Researcher: The nanobody covers a largely helical surface of a Clostridium phage tail terminator family protein, where valines lie beside glutamates and a lysine.

Target: MTISEMISAITRKIKDKYPEVTVYKDKVKQGFKTPCFFVTCLNAEQNKVGRDKYDREYLFNVRFHMKEPDRVELLVKGEELQELLQEVRKDKELLRGKELKYEIVDDILQFFASYKQGFIKVEDRGPLMESLDIREGVN

Starting binder: QVQLQESGGGLVQPGGSLRLSCAASGTISLSHIAGWYRQAPGKERELVASILTSGTPVYAESVEGRFTISRDNVKNTLYLQMNSLKPEDTAMYYCRDSRTNSWGQGTQVTVSS

Backbone model:
Amino acid sequence: MTISEMISAITRKIKDKYPEVTVYKDKVKQGFKTPCFFVTCLNAEQNKVGRDKYDREYLFNVRFHMKEPDRVELLVKGEELQELLQEVRKDKELLRGKELKYEIVDDILQFFASYKQGFIKVEDRGPLMESLDIREGVN
Amino acid sequence: QVQLQESGGGLVQPGGSLRLSCAASGTISLSHIAGWYRQAPGKERELVASILTSGTPVYAESVEGRFTISRDNVKNTLYLQMNSLKPEDTAMYYCRDSRTNSWGQGTQVTVSS
Repeated sequence: MTISEMISAITRKIKDKYPEVTVYKDKVKQGFKTPCFFVTCLNAEQNKVGRDKYDREYLFNVRFHMKEPDRVELLVKGEELQELLQEVRKDKELLRGKELKYEIVDDILQFFASYKQGFIKVEDRGPLMESLDIREGVN
Repeated sequence: QVQLQESGGGLVQPGGSLRLSCAASGTISLSHIAGWYRQAPGKERELVASILTSGTPVYAESVEGRFTISRDNVKNTLYLQMNSLKPEDTAMYYCRDSRTNSWGQGTQVTVSS
């Protein structure tokens, strides 16, 4: 699952739960509507965990802006996002969130979630083998 | 899907008390995030009180100290005890289940002087 696919999966879950709230991807636009969400990827890491096995980890941020900020409503929203974004799905791939947390900074809800995907990197395909592209989903 | 039914609203004088109930039924229990909202005529729906995942209650500033949210998980029912009612508490009160984003039909509370 690519970063773009992850952003789309997160955005879809948010839009399905909050159809009345605009969701922006990645860039802050001048004059944006409130209430709204922003969905951004903060970083991506790849780590070798075996001979040909790798883990890819993505850190996402979801920001929520209210027209008139209310701390209690922001707390409830943060709790709701922790439940909503515990898993993301694309086709048959399921990724479970980890280190789900939120905080309120300058009257904006800041939600964070990491998702880890394992894969096997096939770097050399001998002339006697068919090409093999292995994509692995949820741990 | 959870089905929600509020009850316990009515007409009361300022300073009076009411207890709202929200019975949940259907195939699943109330989520661990559930709450009460209200909407006065001409105003937007606003949060009154909610129970967070930890079980900690949170309250809108306008009702803190006067209202108490609680739930009975055996009866699958959410409560709102409203004391020291004021005319500005007049509104339709709605129960909400966060996980399913389900709302009840509402129960009217009217506080008239």

Modeller: The structures are computed, so every effect on binding is a prediction too, not a measurement. Numbering is sequential along each chain, following no antibody scheme. Replaced residues are always the binder's, and their contact partners the target's.

Researcher: The first mutant has lysine in place of His32, which hydrogen-bonds to Glu83, and glutamine in place of Val58, which rests against Val72. Does that improve, impair or maintain binding?

Modeller: It likely impairs it greatly. No reliable pose emerges, so contacts cannot explain why.

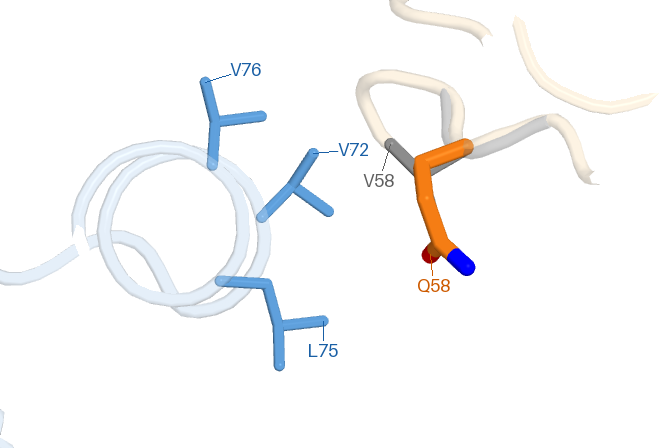
Glutamine (orange) in place of Val58 (gray), overlaid on the starting pose near target Val72, Leu75 and Val76 (blue). These views use one predicted model apiece and draw its polar contacts as dashes; a bond that most other predictions lack is treated as absent in the text.

Researcher: Assess whether binding suffers with asparagine in place of His32, arginine of Pro57, glycine of Ser98 and serine of Thr100. Ser98 hydrogen-bonds to Lys17 and Glu80; Pro57 and Thr100 lack steady partners.

Modeller: It is predicted to suffer badly. Glycine may loosen CDR3 and forfeit the Glu80 bond, though its effect isn't isolated.

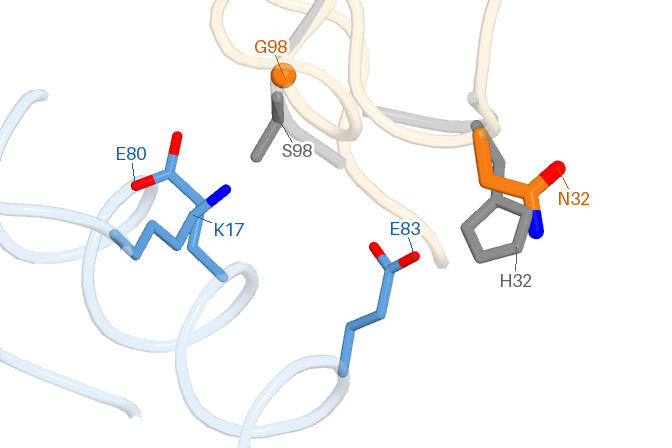
Glycine at 98 and asparagine at 32, with target Lys17, Glu80 and Glu83.

Researcher: What would you expect from asparagine in place of Arg99, which grazes Lys17 and Glu83, and lysine in place of Asn101, which hydrogen-bonds to Lys17's backbone?

Modeller: Probably much weaker binding. The new lysine might repel target Lys17.

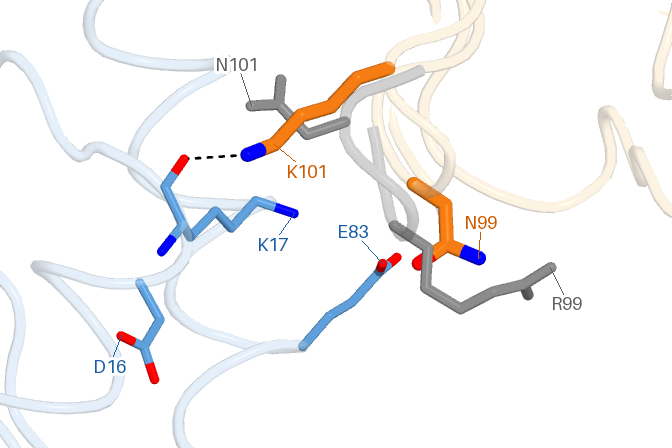
Lysine at 101 and asparagine at 99, with target Asp16, Lys17 and Glu83.

Researcher: Does glycine in place of Ser50, with leucine in place of Arg96, reduce binding? Ser50 brushes Val76; Arg96 forms a salt bridge with Glu80.

Modeller: Yes, sharply, in the prediction. Losing that bridge plausibly outweighs relieving the arginine's repulsion from target Lys17.

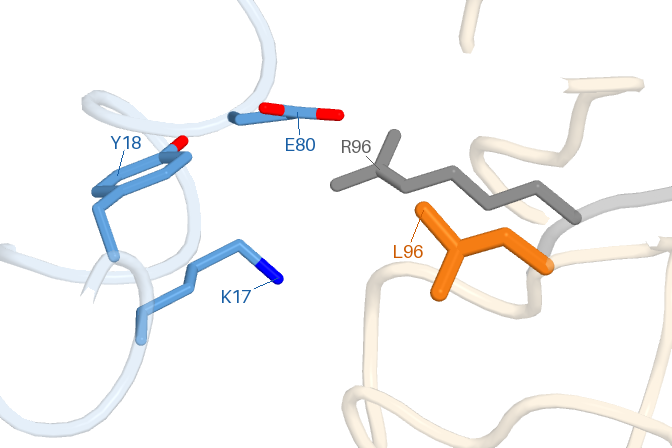
Leucine at 96, with target Lys17, Tyr18 and Glu80.

Researcher: Estimate the effect of tryptophan in place of both Leu52, which touches Val76 and Glu79, and Ser98, which meets Lys17 and Glu80.

Modeller: It likely impairs binding severely. Two bulky rings may not fit against the helix.

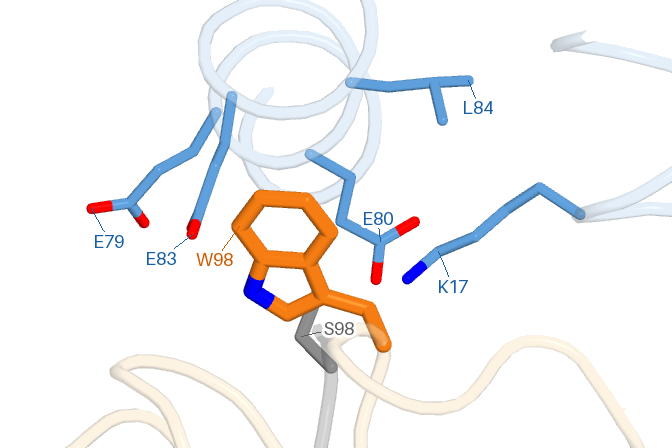
Tryptophan at 98, with target Lys17, Glu80 and Glu83.

Researcher: Is binding damaged by valine in place of Ile28, lysine of His32, serine of Thr53 and leucine of Pro57? Only His32 and Thr53 have steady partners, Glu83 and Glu79 respectively.

Modeller: No, predicted binding is about level, and the start remains the working design. Lys32 loses the Glu83 bond, while Ser53 keeps both hydrogen bonds to Glu79, suggesting threonine's methyl is dispensable.

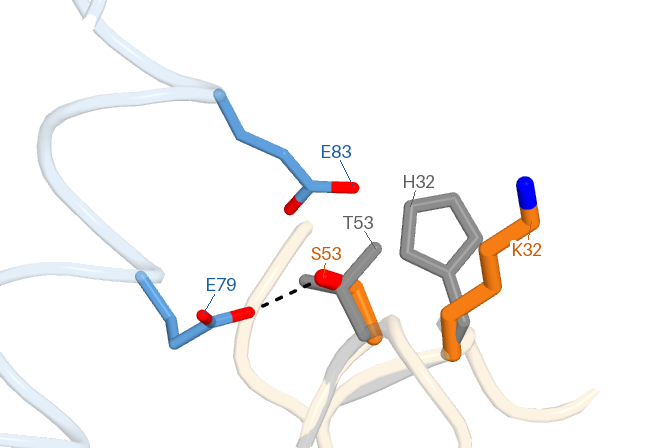
Serine at 53 and lysine at 32, with target Glu79 and Glu83.

Researcher: What should lysine in place of His32, Glu83's partner, do alongside proline in place of Ser50, which skims Val76?

Modeller: Probably strengthen binding; both enter the working design. Pro50 nestles against Val72 and Val76, while Lys32 has no steady contact and binder Leu47 loses its backbone bond to Glu73. A nonpolar ring covering the valines plausibly explains the gain, though proline isn't tested alone.

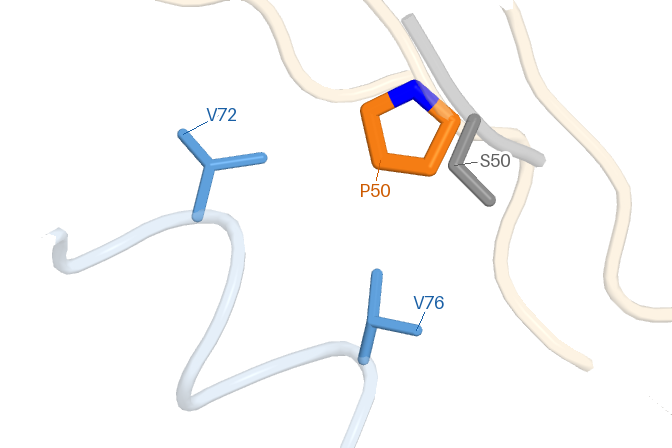
Proline at 50, with target Val72 and Val76.

Researcher: Does binding fall with glutamine in place of Val58, on Val72, and asparagine in place of Ser98, bonded to Lys17 and Glu80?

Modeller: No, modelled binding rises, and both are kept. The longer Gln58 reaches Leu75 as well as Val72, and Asn98 preserves serine's bonds. Binder Arg99 gains a salt bridge to Glu83, and it and Asn101 add bonds to Lys17, although Leu52 leaves target Val76. Lys32 and Gln58 fare badly together in the starting design, so context evidently matters.

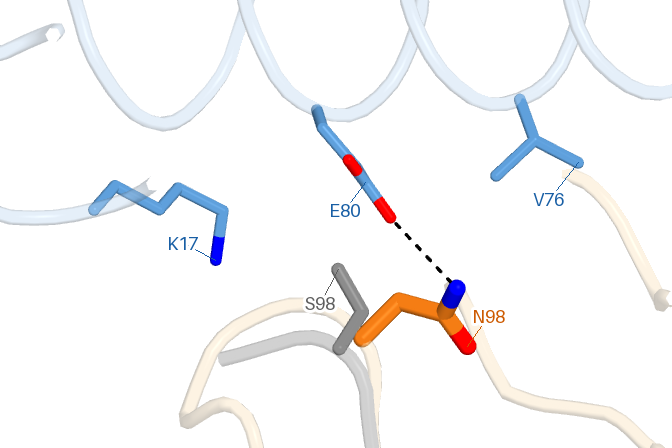
Asparagine at 98, with target Lys17, Val76 and Glu80.

Researcher: Estimate the effect of valine in place of Pro50, asparagine of Leu52, aspartate of Tyr59 and tyrosine of Arg99. Pro50 covers the valines, Leu52 touches Glu79, Tyr59 grazes Val72, and Arg99 holds Lys17 and Glu83.

Modeller: Likely a large impairment. Removing a salt bridge and adding negative charge may suit this acidic surface poorly.

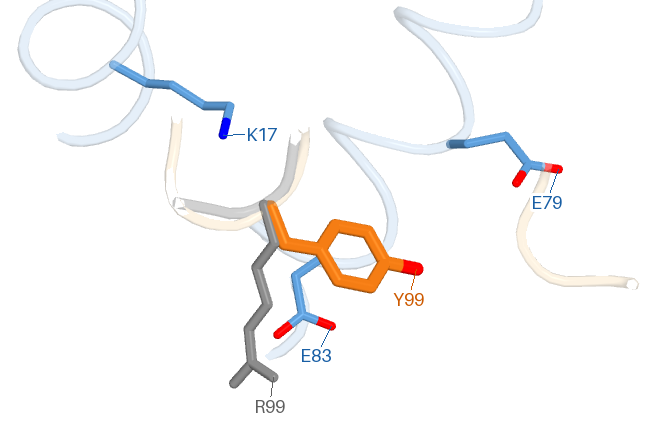
Tyrosine at 99, with target Lys17, Glu79 and Glu83.

Researcher: Assess whether binding suffers with histidine in place of Ile33, leucine of Pro50, phenylalanine of Gln58 and leucine of Asn98. Ile33 lies against Val76 and Glu79; the others hold the nonpolar patch, Lys17 and Glu80.

Modeller: It does, heavily, by prediction. Larger side chains may crowd the patch, and leucine's cannot hydrogen-bond to Glu80.

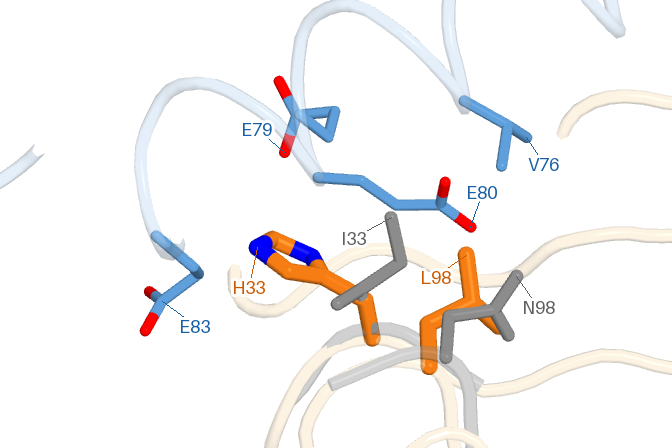
Histidine at 33 and leucine at 98, overlaid on the earlier pose near target Val76, Glu79 and Glu80.

Researcher: What do you expect from valine in place of Ile28, asparagine of Ser31, serine of Thr53 and proline of Arg99? The first two lack steady contacts; Thr53 bonds to Glu79, and Arg99 to Lys17 and Glu83.

Modeller: Probably stronger binding; all four join the working design. Val28 and Asn31 find no steady partners, Ser53 retains the Glu79 bonds, and Pro99 and Lys32 lean on Glu83. The salt bridge goes, as do the bonds from positions 99 and 101 to Lys17, so contacts hardly explain the gain. Proline may stiffen CDR3.

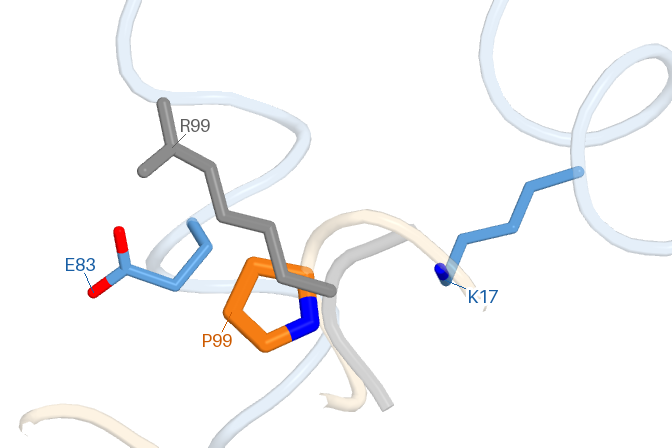
Proline at 99, with target Lys17 and Glu83.

Researcher: Is binding reduced by tyrosine in place of Ser53, bonded to Glu79, and threonine in place of Pro99, against Glu83?

Modeller: Yes, predicted binding drops, even though Thr99 hydrogen-bonds to Lys17 and Glu83. Tyr53 keeps only the backbone bond to Glu79. Losing serine's side-chain bond or proline's rigidity may outweigh the additions.

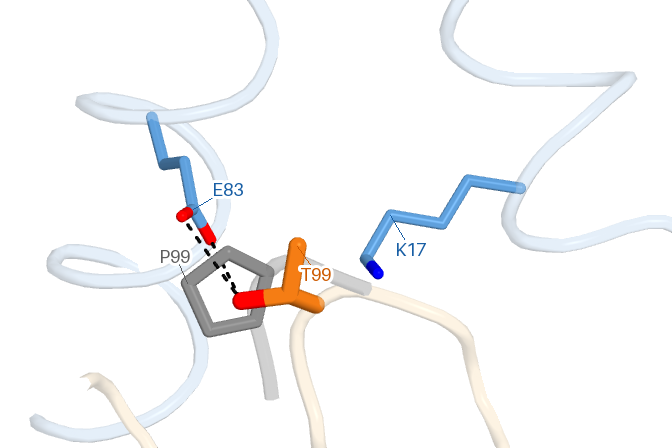
Threonine at 99, with target Lys17 and Glu83.

Researcher: Estimate how binding fares with asparagine in place of Leu52, on Glu79, and valine in place of Gln58, on Val72 and Leu75.

Modeller: Likely far worse. Valine may fall short of Leu75, and asparagine offers less nonpolar surface than leucine.

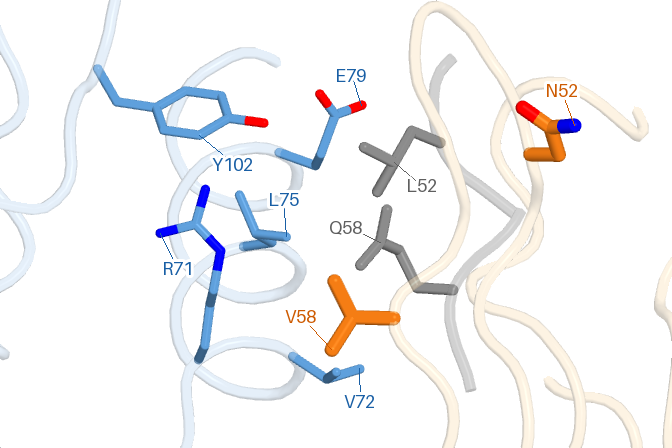
Valine at 58 and asparagine at 52, overlaid on the earlier pose near target Val72, Leu75 and Glu79.

Researcher: Is binding damaged by arginine in place of Ser53, Glu79's partner, and tryptophan in place of Tyr59, which brushes Val72?

Modeller: It is, severely, as modelled. Arginine complements glutamate's charge but may be too long here, and tryptophan adds bulk too.

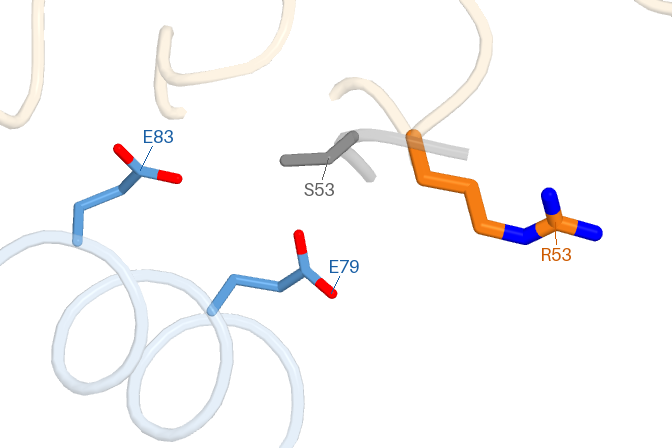
Arginine at 53, overlaid on the earlier pose near target Glu79 and Glu83.

Researcher: What would leucine in place of Ile33, asparagine of Ser53, leucine of Tyr59 and glycine of Asn101 do? Ile33 now touches Val76, Glu79 and Glu80, Ser53 bonds to Glu79, and the others graze Val72 and Lys17.

Modeller: Probably weaken binding greatly. Altered shapes at 33 and 53 could spoil the fit around Glu79.

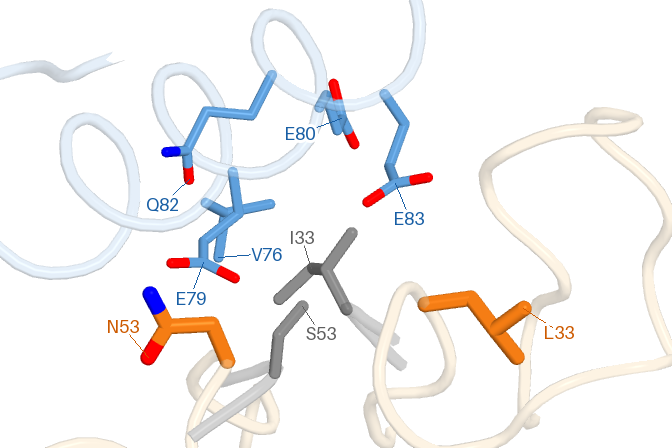
Asparagine at 53 and leucine at 33, overlaid on the earlier pose near target Val76, Glu79 and Glu80.

Researcher: Does valine in place of Tyr59, with tyrosine in place of Asn101, reduce binding? The originals scarcely reach Val72 and Lys17.

Modeller: Yes, a steep drop is predicted, which such faint contacts don't explain.

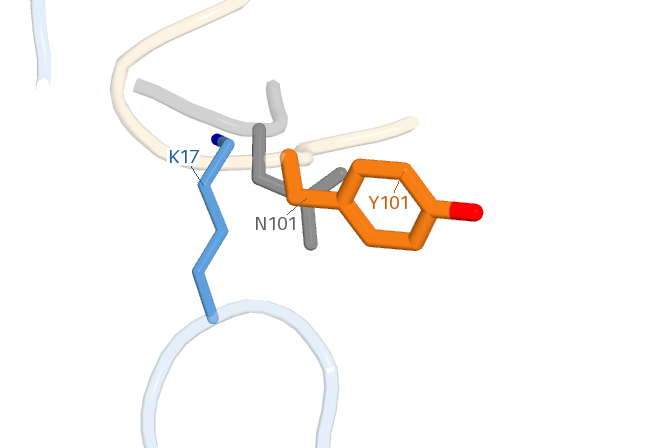
Tyrosine at 101, overlaid on the earlier pose near target Lys17.

Researcher: Estimate the effect of tyrosine in place of Leu52, against Glu79, and valine in place of Pro99, against Glu83.

Modeller: This mutant likely binds far more weakly, perhaps through crowding at 52 or a looser CDR3.

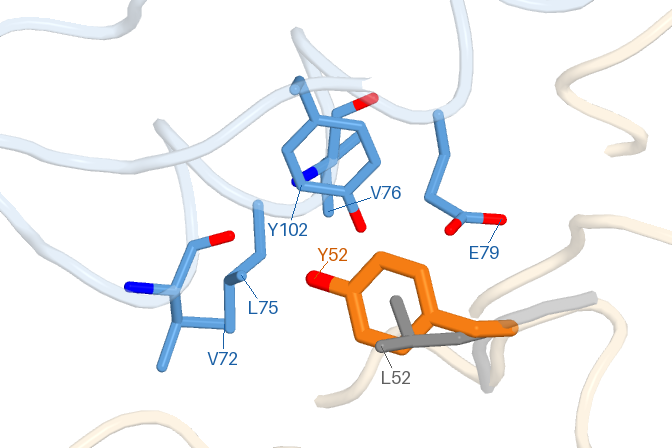
Tyrosine at 52, overlaid on the earlier pose near target Leu75, Val76 and Glu79.

Researcher: Assess whether binding suffers with arginine in place of Ile33, asparagine of Leu52, tyrosine of Arg96 and glutamate of Asn98. Leu52 touches Glu79, and the others all meet Glu80.

Modeller: It is expected to suffer greatly. The salt bridge is removed, and the new glutamate may repel target Glu80.

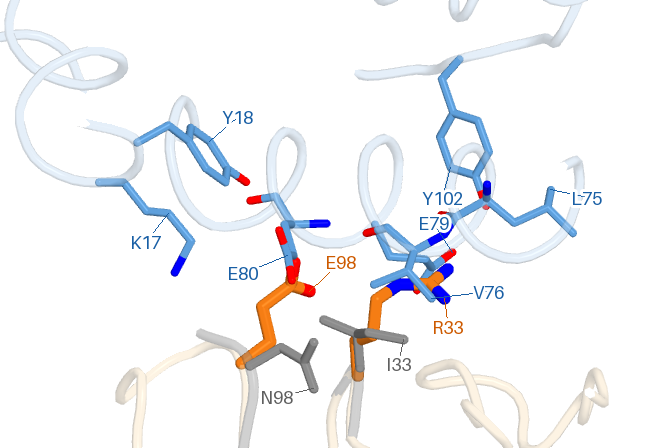
Arginine at 33 and glutamate at 98, overlaid on the earlier pose near target Lys17, Glu79 and Glu80.

Researcher: Which design comes out best?

Modeller: The working design carrying Val28, Asn31, Lys32, Pro50, Ser53, Gln58, Asn98 and Pro99. It has a confidently modelled interface and is predicted to bind far better than the start.

Final binder: QVQLQESGGGLVQPGGSLRLSCAASGTVSLNKIAGWYRQAPGKERELVAPILSSGTPQYAESVEGRFTISRDNVKNTLYLQMNSLKPEDTAMYYCRDNPTNSWGQGTQVTVSS

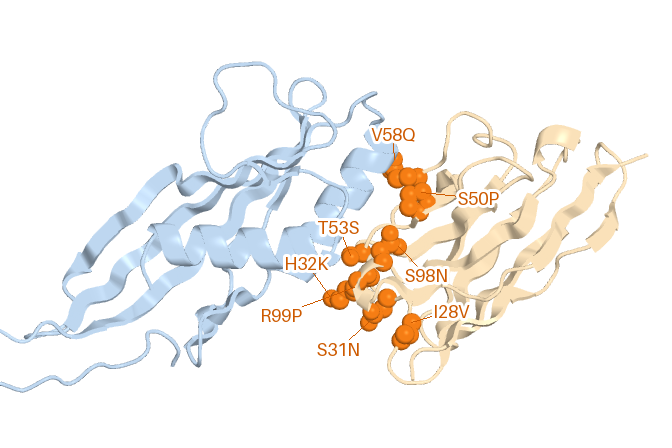
The final complex, with the target pale blue, the binder pale orange and changed side chains as orange spheres.

Researcher: What does this target want from a binder?

Modeller: The predictions favor compact nonpolar side chains along the helix, namely binder Ile33, Leu47, Pro50 and Leu52, with Gln58 reaching target Leu75. The glutamates suit well-fitted partners: a small hydroxyl residue at 53 for Glu79, Arg96 and a small polar residue at 98 for Glu80, and Lys32 and Pro99 against Glu83.

They disfavor aromatic bulk at 52, large residues at 53 or 98, added negative charge and loss of Arg96. Mutants replacing binder Tyr59 or Asn101 also fare badly, and extra hydrogen bonds don't guarantee a predicted gain. Because every mutant combines replacements, each preference for a single position remains an inference.